Engineer: The target is a YopX protein domain-containing protein from Spirochaetales: MNEIIEMKTPDKSYSKSECLKYQGVTVFNDVSQKPCDGQYMVSDTIVRFRNGLLHGGKAPDGLDIPAYETETGHTEYFENGFLHRVNGPAVISDWGDWEEWWNEGELILIRARSSLKTELEKKENS

The starting minibinder is: DEIERIIRLARELAEERGEDDPRSVVRYVVRYLFEDGDEETLREAAAMLKEQYDEVPEYADEFFAEFQRQR

This is the structural model for those sequences.
């Protein structure tokens, strides 16, 4: 069981895409000074690493395990530090209304639903 | 103008939901413009988001481009 640890502050370091700033980045445990390995809780977010790289892997039953899960249900799947998922979206947000497919760090497809427009317009008018 | 209003509403929604990731604002703007946005509107929204969020410049470009292609 991993203790709660502070992650290093992410650097804005990448020239291509904001989502790429975490890909391929080795993260170290601030207490042990070793690469993060296993599961950690950071500010209500579960984050999983393998040898310092974001990585969820697979459960014994073959289900994909996310490398990043927030309290609100936002999930991201990484393999060895890169966004990746074969049999489903690698990023799921907005309660399923936003999905991204990634292959080894390359964006393949986005699926989005338009229901948010109605919600925002109701909020503004209330 | 209207795009500034949409970005403001998206930012307020992100704050209300406790989301401090700039990617949330981009997602909400894209979802807002999903059915009604034309190419010029999407391009202008991307430009304004890139100006406001140093962390998302290429993320915004990639998402708006992919979103437009799928429509």
């Amino acid at each position: 069981m991993n203790e709660i640890i502070e992650m290093k502050t992410p650097d804005k370091s990448y020239s291509k895409s904001e989502c790429l700033k975490y890909q391929g980045v080795t993260v170290f445990n601030d207490v042990s000074q070793k690469p993060c390995d296993g599961q950690y809780m950071v500010s209500d977010t579960i984050v999983r690493f393998r040898n310092g790289l974001l990585h969820g892997g697979k459960a014994p039953d073959g289900l994909d395990i996310p490398a990043y899960e927030t309290e609100t249900g936002h999930t991201e799947y990484f393999e060895n530090g890169f966004l990746h998922r074969v049999n489903g979206p690698a990023v799921i947000s907005d309660w399923g209304d936003w999905e991204e497919w990634w292959n080894e760090g390359e964006l393949i497809l986005i699926r989005a639903r338009s229901s948010l427009k109605t919600e925002l317009e109701k909020k503004e008018n209330s | 103008d209207e795009i500034e209003r949409i970005i403001r509403l998206a930012r307020e929604l992100a704050e209300e939901r406790g989301e401090d990731d700039p990617r949330s604002v981009v997602r909400y703007v894209v979802r807002y413009l999903f059915e009604d946005g034309d190419e010029e509107t999407l391009r202008e929204a991307a430009a304004m988001l890139k100006e406001q969020y140093d962390e998302v410049p290429e993320y915004a470009d990639e998402f708006f481009a992919e979103f437009q292609r799928q429509r």

Analyst: All structures and binding outcomes here are predictions, with no measured affinities behind them.

Engineer: What does Phe67Tyr, in the binder's fourth helix, do?

Analyst: It outperforms the starting design in silico and becomes the reference, the design to beat. Neither ring holds a steady contact with the target, so nothing local explains the gain. Elsewhere, binder Arg27, Phe34 and Tyr59 pick up contacts with target Asp94, Ser115 and Leu20, respectively.

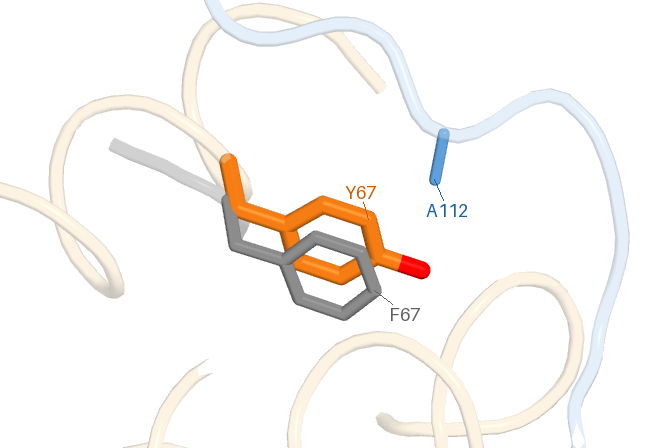
Phe67Tyr near target Ala112, with the old side chain gray, the new one orange and target residues blue. These views use one predicted model apiece and draw its polar contacts as dashes; the text goes by what most predictions agree on, which may be fewer bonds.

Engineer: And Phe63Leu, one turn earlier in that helix?

Analyst: This variant is predicted to bind better and takes over as the reference. The phenylalanine lay against target Trp98, Glu100, Leu107 and Ile110, while leucine keeps only Trp98. Binder Tyr59 now rests against Glu100. Perhaps a smaller hydrophobic side chain lets its neighbors settle more comfortably.

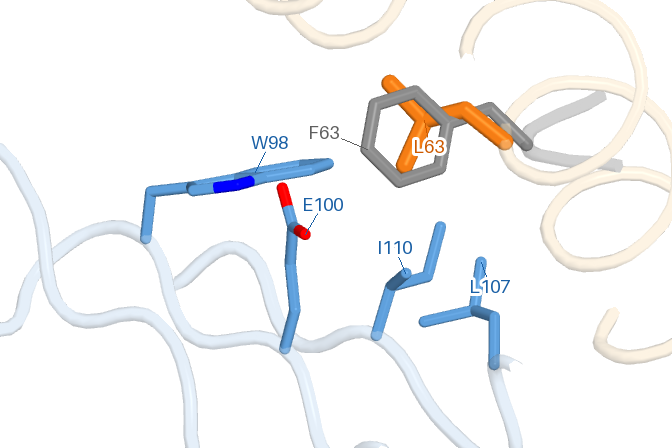
Phe63Leu with target Trp98, Glu100, Leu107 and Ile110.

Engineer: How about Glu19Gln, in the loop after the first helix?

Analyst: It underperforms in silico, so Glu19 stays. The glutamate had no steady partner, whereas glutamine meets target His74 and hydrogen-bonds to Ser93 and Asp94. Binder Arg31, however, loses its hydrogen bond to target Ser114. The added contacts bring no net benefit, and the reason is unclear.

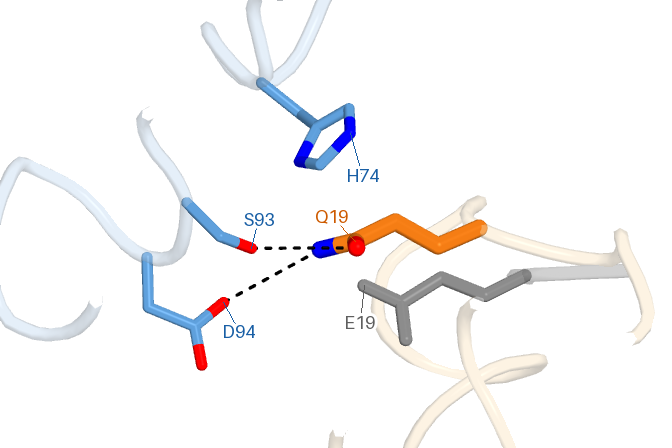
Glu19Gln with target His74, Ser93 and Asp94.

Engineer: What happens with Arg31His, in the second helix?

Analyst: Predicted binding is worse, and the swap is dropped. Arginine formed a salt bridge with target Asp94 and a hydrogen bond with Ser114 while lying against Trp98 and Leu116. The shorter, mostly neutral histidine keeps the nonpolar contacts and adds Ala112, but loses both polar links, which may be the cost in this setting.

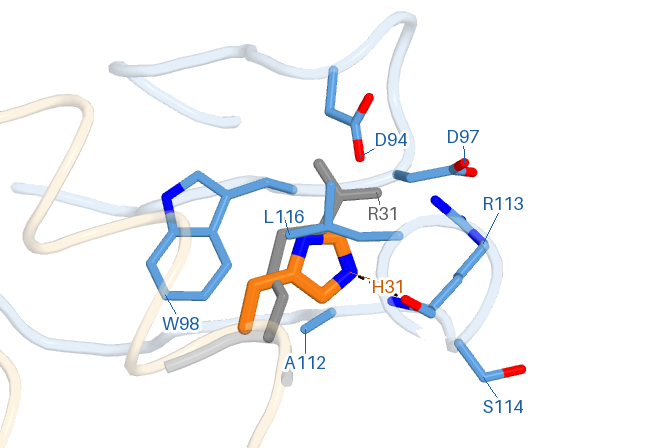
Arg31His with target residues including Asp94, Trp98, Ala112, Ser114 and Leu116.

Engineer: And Tyr32Asp, right beside it?

Analyst: The variant underperforms by a wide margin in silico, so the reference stands. Tyrosine lay along target Lys117, Leu120 and Glu121 and hydrogen-bonded to that glutamate. With aspartate, the binder cannot be placed reliably. Plausibly the ring is needed to cover this target helix, and a negative charge near Glu121 adds to the damage.

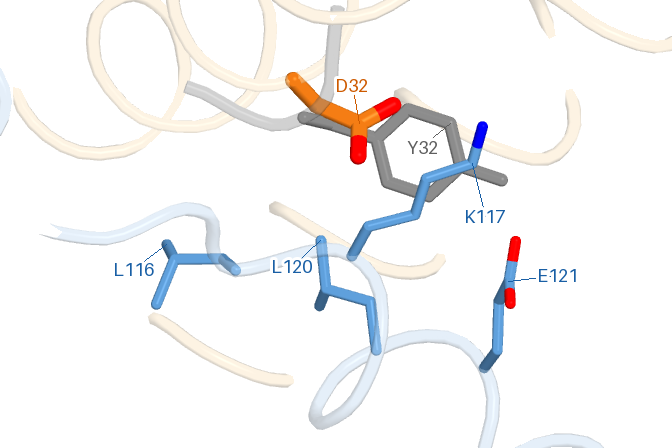
Tyr32Asp, laid onto the earlier design's pose, with target Leu116, Lys117, Leu120 and Glu121.

Engineer: What about Glu66Gln, in the fourth helix?

Analyst: It is predicted to bind better, making it the new reference. Glutamate already touched target Leu107, Leu109 and Ile110. Glutamine retains these and adds Ile108, hydrogen-bonding to its backbone. A neutral amide probably suits this hydrophobic strand, and unlike a carboxylate it can donate a hydrogen bond.

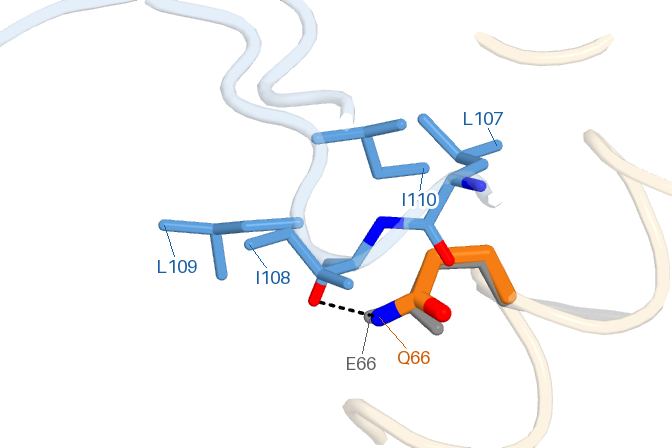
Glu66Gln with target Leu107, Ile108, Leu109 and Ile110.

Engineer: How does Asp21Ser fare, in the loop before the second helix?

Analyst: Far worse binding is predicted, and Asp21 is kept. Aspartate touched target Ser17, though it also sat near the like charge of Glu76. Serine has no steady partner. Binder Val30 loses target Trp98, and binder Tyr32 loses Glu121. Aspartates often stabilize the start of a helix, so this one may help position the residues that follow.

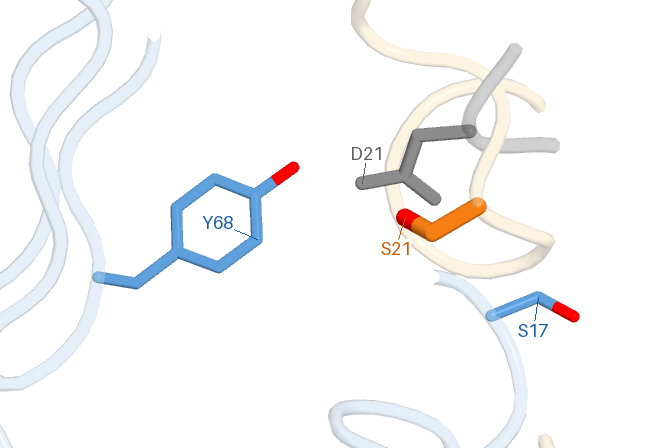
Asp21Ser with target Ser17 and Tyr68.

Engineer: What comes of Arg5Tyr + Arg8Met + Tyr32Ser + Gln66Ala?

Analyst: Together they underperform heavily in silico, and none is adopted. Both first-helix arginines give up salt bridges to target Glu124, though Tyr5 still touches it. Ser32 only grazes the target helix that tyrosine covered. Ala66 keeps target Leu107 and Ile110 but loses Leu109 and the backbone bond to Ile108. Any of these losses could contribute.

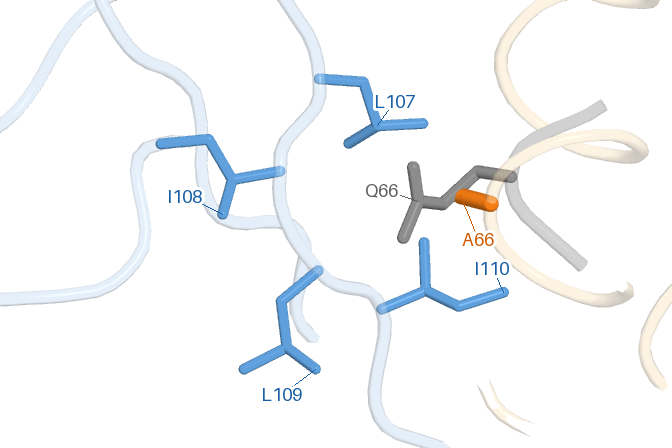
Gln66Ala with target Leu107, Ile108, Leu109 and Ile110.

Engineer: And Arg27Ser + Arg31His + Ala47Glu + Tyr67Leu?

Analyst: This combination outperforms the reference in silico and replaces it. Ser27 still touches target Trp98, Leu67 touches Ile110 as tyrosine did, and position 47, in the third helix, stays off the interface. His31 again gives up the salt bridge to target Asp94, but this time it keeps the hydrogen bonds to Ser114 while adding Asp97 and Ala112. That may explain why histidine is tolerated here, although no single swap can be credited.

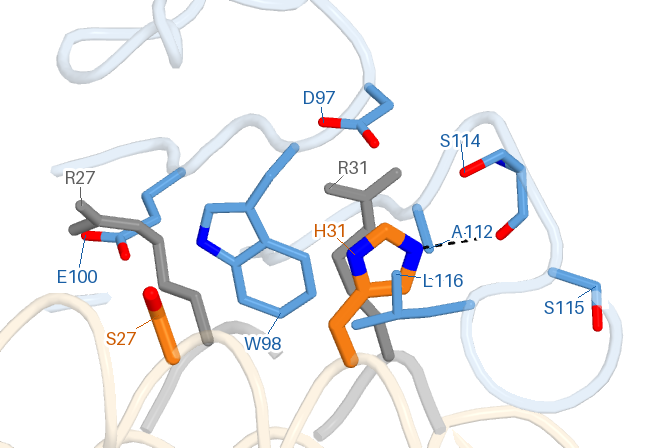
Arg31His and Arg27Ser with target residues including Asp97, Trp98, Ala112, Ser114 and Leu116.

Engineer: What about Tyr32Arg + Tyr59Leu + Glu62Ile + Gln70Arg?

Analyst: The set is predicted to bind much worse and is discarded. No dependable arrangement of the complex emerges, so only the old contacts can be described. Besides Tyr32's grip on the target helix, the swaps disturb the fourth helix: Tyr59 hydrogen-bonded to target Glu100, Glu62 touched Trp102, and Gln70 bonded to the Ile110 backbone. Losing Tyr32 is a suspect, given the aspartate result.

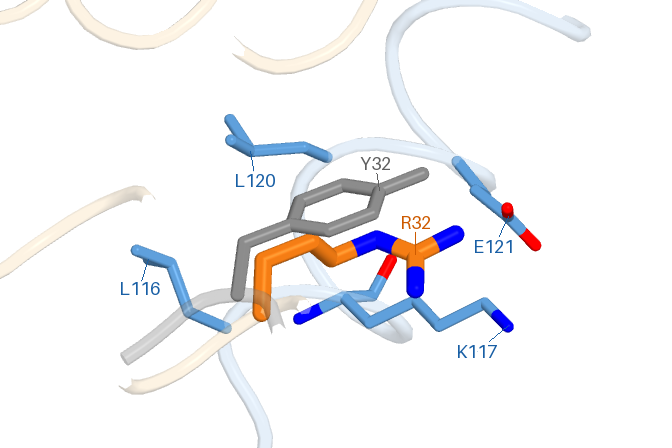
Tyr32Arg, laid onto the earlier design's pose, with target Leu116, Lys117, Leu120 and Glu121.

Engineer: How does Ser24Ala + Tyr32Val + Phe34Met + Ala60Thr do?

Analyst: It underperforms in silico, leaving the reference unchanged. Ala24 cannot make serine's hydrogen bond to target Lys16. Val32 touches target Leu116 and Lys117 but misses Leu120 and Glu121. Met34 keeps target Ile110 and Ala112 without phenylalanine's reach to Trp98 and Arg111. Position 60 has no steady contact either way. The thinner interface may account for the decline.

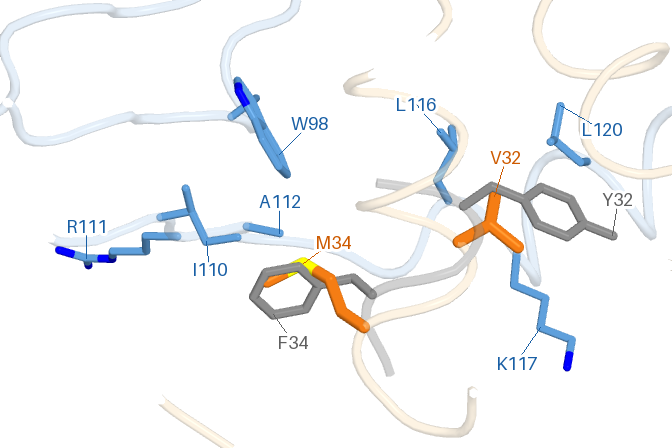
Phe34Met and Tyr32Val with target residues including Trp98, Ile110, Ala112, Leu116 and Lys117.

Engineer: And Glu19Gln + Ser27Arg + Phe34Met + Glu62Arg?

Analyst: Better binding is predicted, and this becomes the reference. Gln19 gives up a salt bridge to target Lys16, but sheds a like charge near Asp94 and hydrogen-bonds to Thr72. The restored Arg27 touches target Ser93 and Trp98, and Met34 now keeps all of phenylalanine's partners. Arg62 stays on target Trp102, adding a salt bridge to Glu106 and a bond to the Gly105 backbone. The charge changes plausibly suit an acidic surface, but the credit is shared, and Gln19 alone was unfavorable earlier.

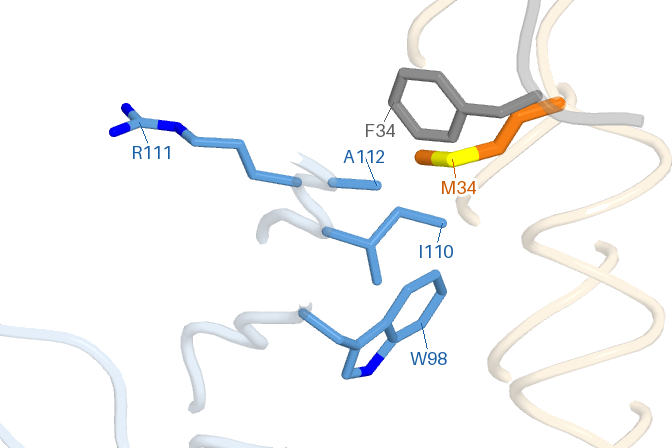
Phe34Met with target Trp98, Ile110, Arg111 and Ala112.

Engineer: What does Tyr28Asp do, in the second helix?

Analyst: It underperforms the reference in silico and is left behind. Tyrosine touched target Leu116 and Asp94, hydrogen-bonding to the latter. Aspartate keeps only Leu116, and binder Arg17 also loses its salt bridge to Asp94. A short acidic side chain seems a poor match for a spot between a leucine and another acid.

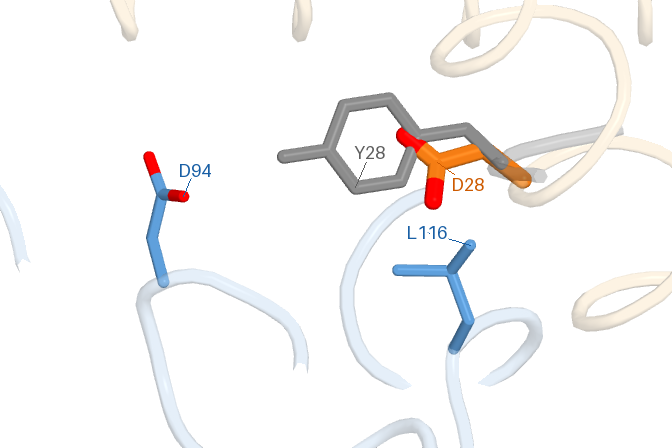
Tyr28Asp with target Asp94 and Leu116.

Engineer: And Glu35Phe, in the loop after that helix?

Analyst: That one is predicted to bind worse, so Glu35 remains. Glutamate only brushed target Ser115, while phenylalanine lies against Ser114 and Ser115. Meanwhile binder Gln19 loses its bonds to target Thr72, and binder Met34 loses Arg111. Small polar serines probably offer a large ring too little to offset those losses.

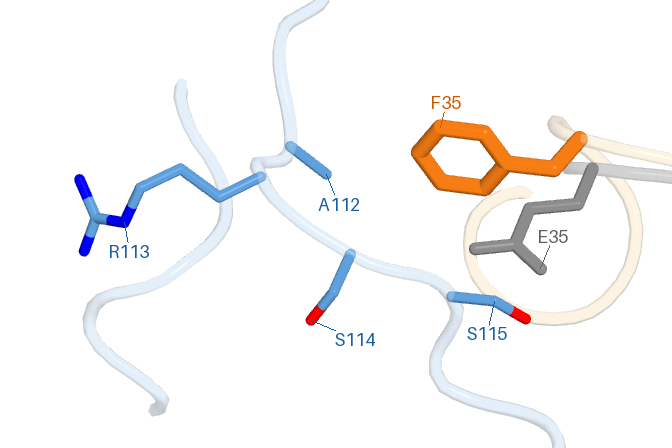
Glu35Phe with target Ala112, Arg113, Ser114 and Ser115.

Engineer: What about Arg17His + Tyr28His + Tyr32Asp + Glu35Leu?

Analyst: In silico it underperforms severely, and the reference holds. The histidines both turn to target Trp95, giving up the first-helix salt bridge and the second-helix hydrogen bond to Asp94. Neither Asp32 nor Leu35 finds a steady partner. Tyr32Asp was very costly alone and may explain much of this.

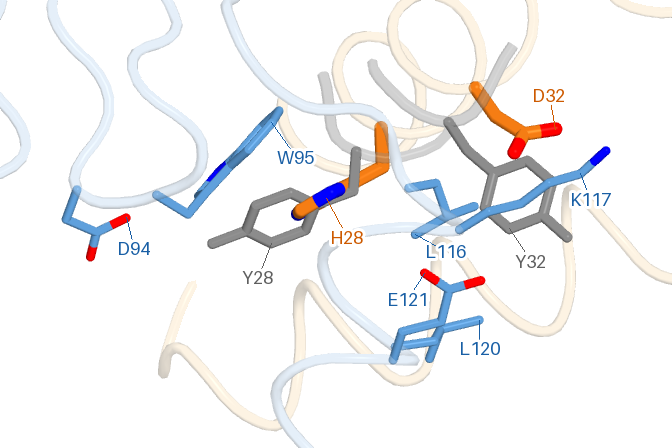
Tyr32Asp and Tyr28His with target Asp94, Trp95, Leu116, Lys117, Leu120 and Glu121.

Engineer: How does Leu13Met + Glu35Gln + Glu58Pro + Leu63Ser turn out?

Analyst: Predicted binding is far worse, so nothing carries forward. The binder has no reliable placement. Leu13, in the first helix, had covered target Leu116 and Leu120, and Leu63 had touched Trp98, while Glu35 and Glu58 made little or no contact. Serine removes hydrophobic bulk and proline could distort the fourth helix, but their effects cannot be separated.

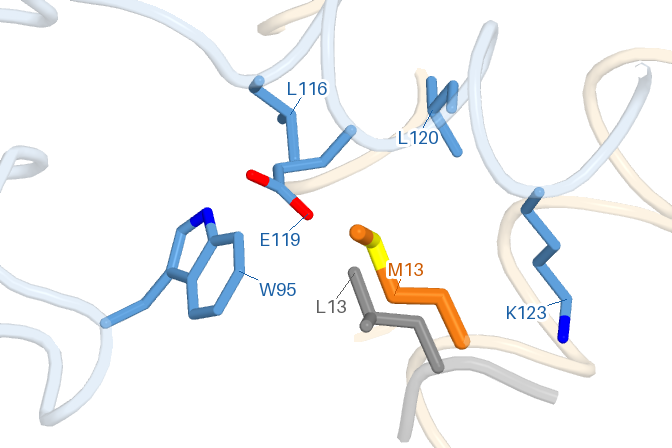
Leu13Met with target Trp95, Leu116, Glu119, Leu120 and Lys123.

Engineer: And Gly18Ala, just past the first helix?

Analyst: It performs about the same in silico, and the reference keeps glycine. Both residues only skim target Thr72, so the added methyl group appears to be tolerated without contributing anything.

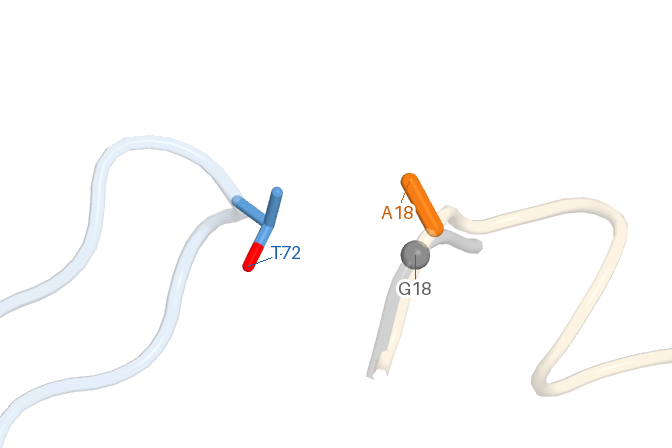
Gly18Ala with target Thr72.

Engineer: What about Gln70Arg, near the end of the fourth helix?

Analyst: It is predicted to bind worse, and Gln70 stays. Glutamine rested against target Ile110 and hydrogen-bonded to its backbone, whereas arginine hardly reaches that residue. Binder Gln19 also loses its bonds to target Thr72. As at position 66, a neutral amide seems well suited to this strand.

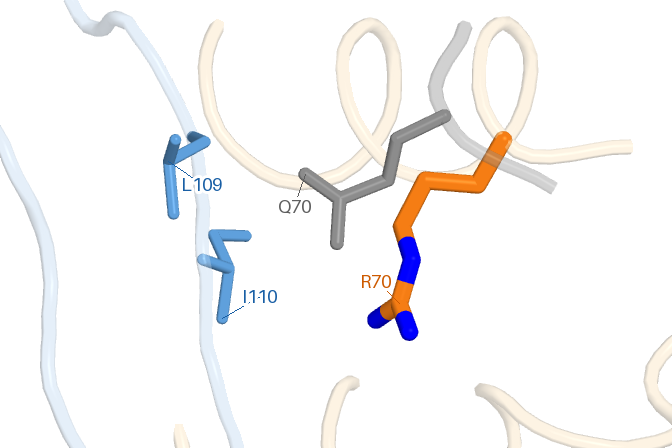
Gln70Arg with target Leu109 and Ile110.

Engineer: And Gly18His + Asp21Leu + Glu55Trp + Leu67Tyr?

Analyst: They underperform by a large margin in silico and are not kept. His18 makes only glancing contacts, and Leu21 loses aspartate's hydrogen bond to target Tyr68. Trp55, in the loop before the fourth helix, trades target Ser17 for Glu18 and Lys21. Tyr67 has less contact with target Ile110 than leucine did. Removing Asp21 is a plausible contributor, since serine there was also very costly.

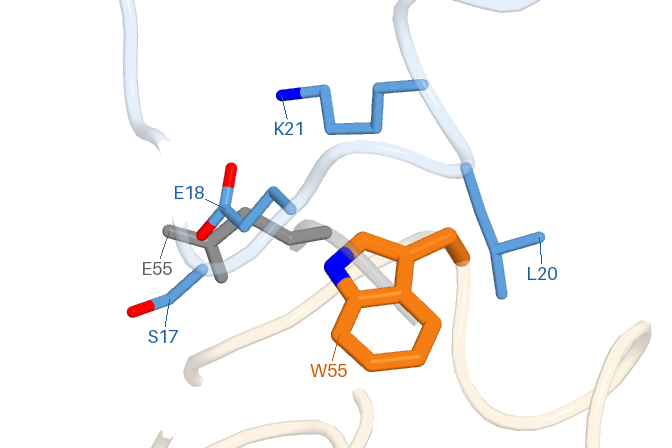
Glu55Trp, with the old binder laid onto the new pose, beside target Ser17, Glu18, Leu20 and Lys21.

Engineer: Which design is best overall?

Analyst: The reference established by Glu19Gln + Ser27Arg + Phe34Met + Glu62Arg. It is predicted to bind far better than the start, with a confidently modelled interface. Relative to the start, it carries Glu19Gln + Arg31His + Phe34Met + Ala47Glu + Glu62Arg + Phe63Leu + Glu66Gln + Phe67Leu.

Its sequence is: DEIERIIRLARELAEERGQDDPRSVVRYVVHYLMEDGDEETLREAAEMLKEQYDEVPEYADRLFAQLQRQR

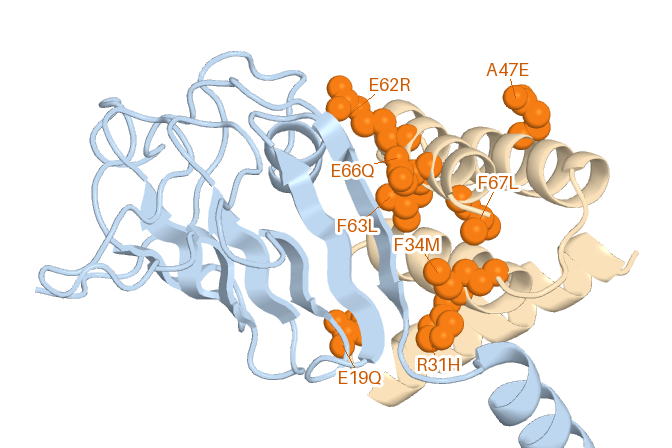
The whole final complex, with the target pale blue, the binder pale orange and side chains that differ from the start as orange spheres.

Engineer: So what does this target want from a binder?

Analyst: The predictions favor nonpolar cover on the target's helix and strands, supported by well-placed polar groups. On the helix, binder Leu13 covers target Leu116 and Leu120, while Tyr32 lies against Lys117 and Leu120 and bonds to Glu121. Every variant lacking Tyr32 is predicted to bind worse. Binder Arg27, Val30, His31, Met34 and Leu63 gather around target Trp98, with leucine favored over phenylalanine at 63. Along target Leu107 to Ile110, glutamines at binder positions 66 and 70 are favored, pairing side-chain contact with backbone hydrogen bonds.

The target's acids are met by complementary binder residues: Arg17 and Tyr28 at Asp94, Arg23 at Glu76, Tyr59 at Glu100, Arg62 at Glu106 and Arg5 at Glu124, though most of these pairings are not tested individually. Gln19 and His31 appear in the best design but help or are tolerated only in combination.

The predictions argue against replacing binder Asp21, putting aspartate at 28 or 32, placing phenylalanine at 35 or using arginine at 70. They also caution against judging a swap by its new contacts alone, since some that add contacts are predicted to bind worse.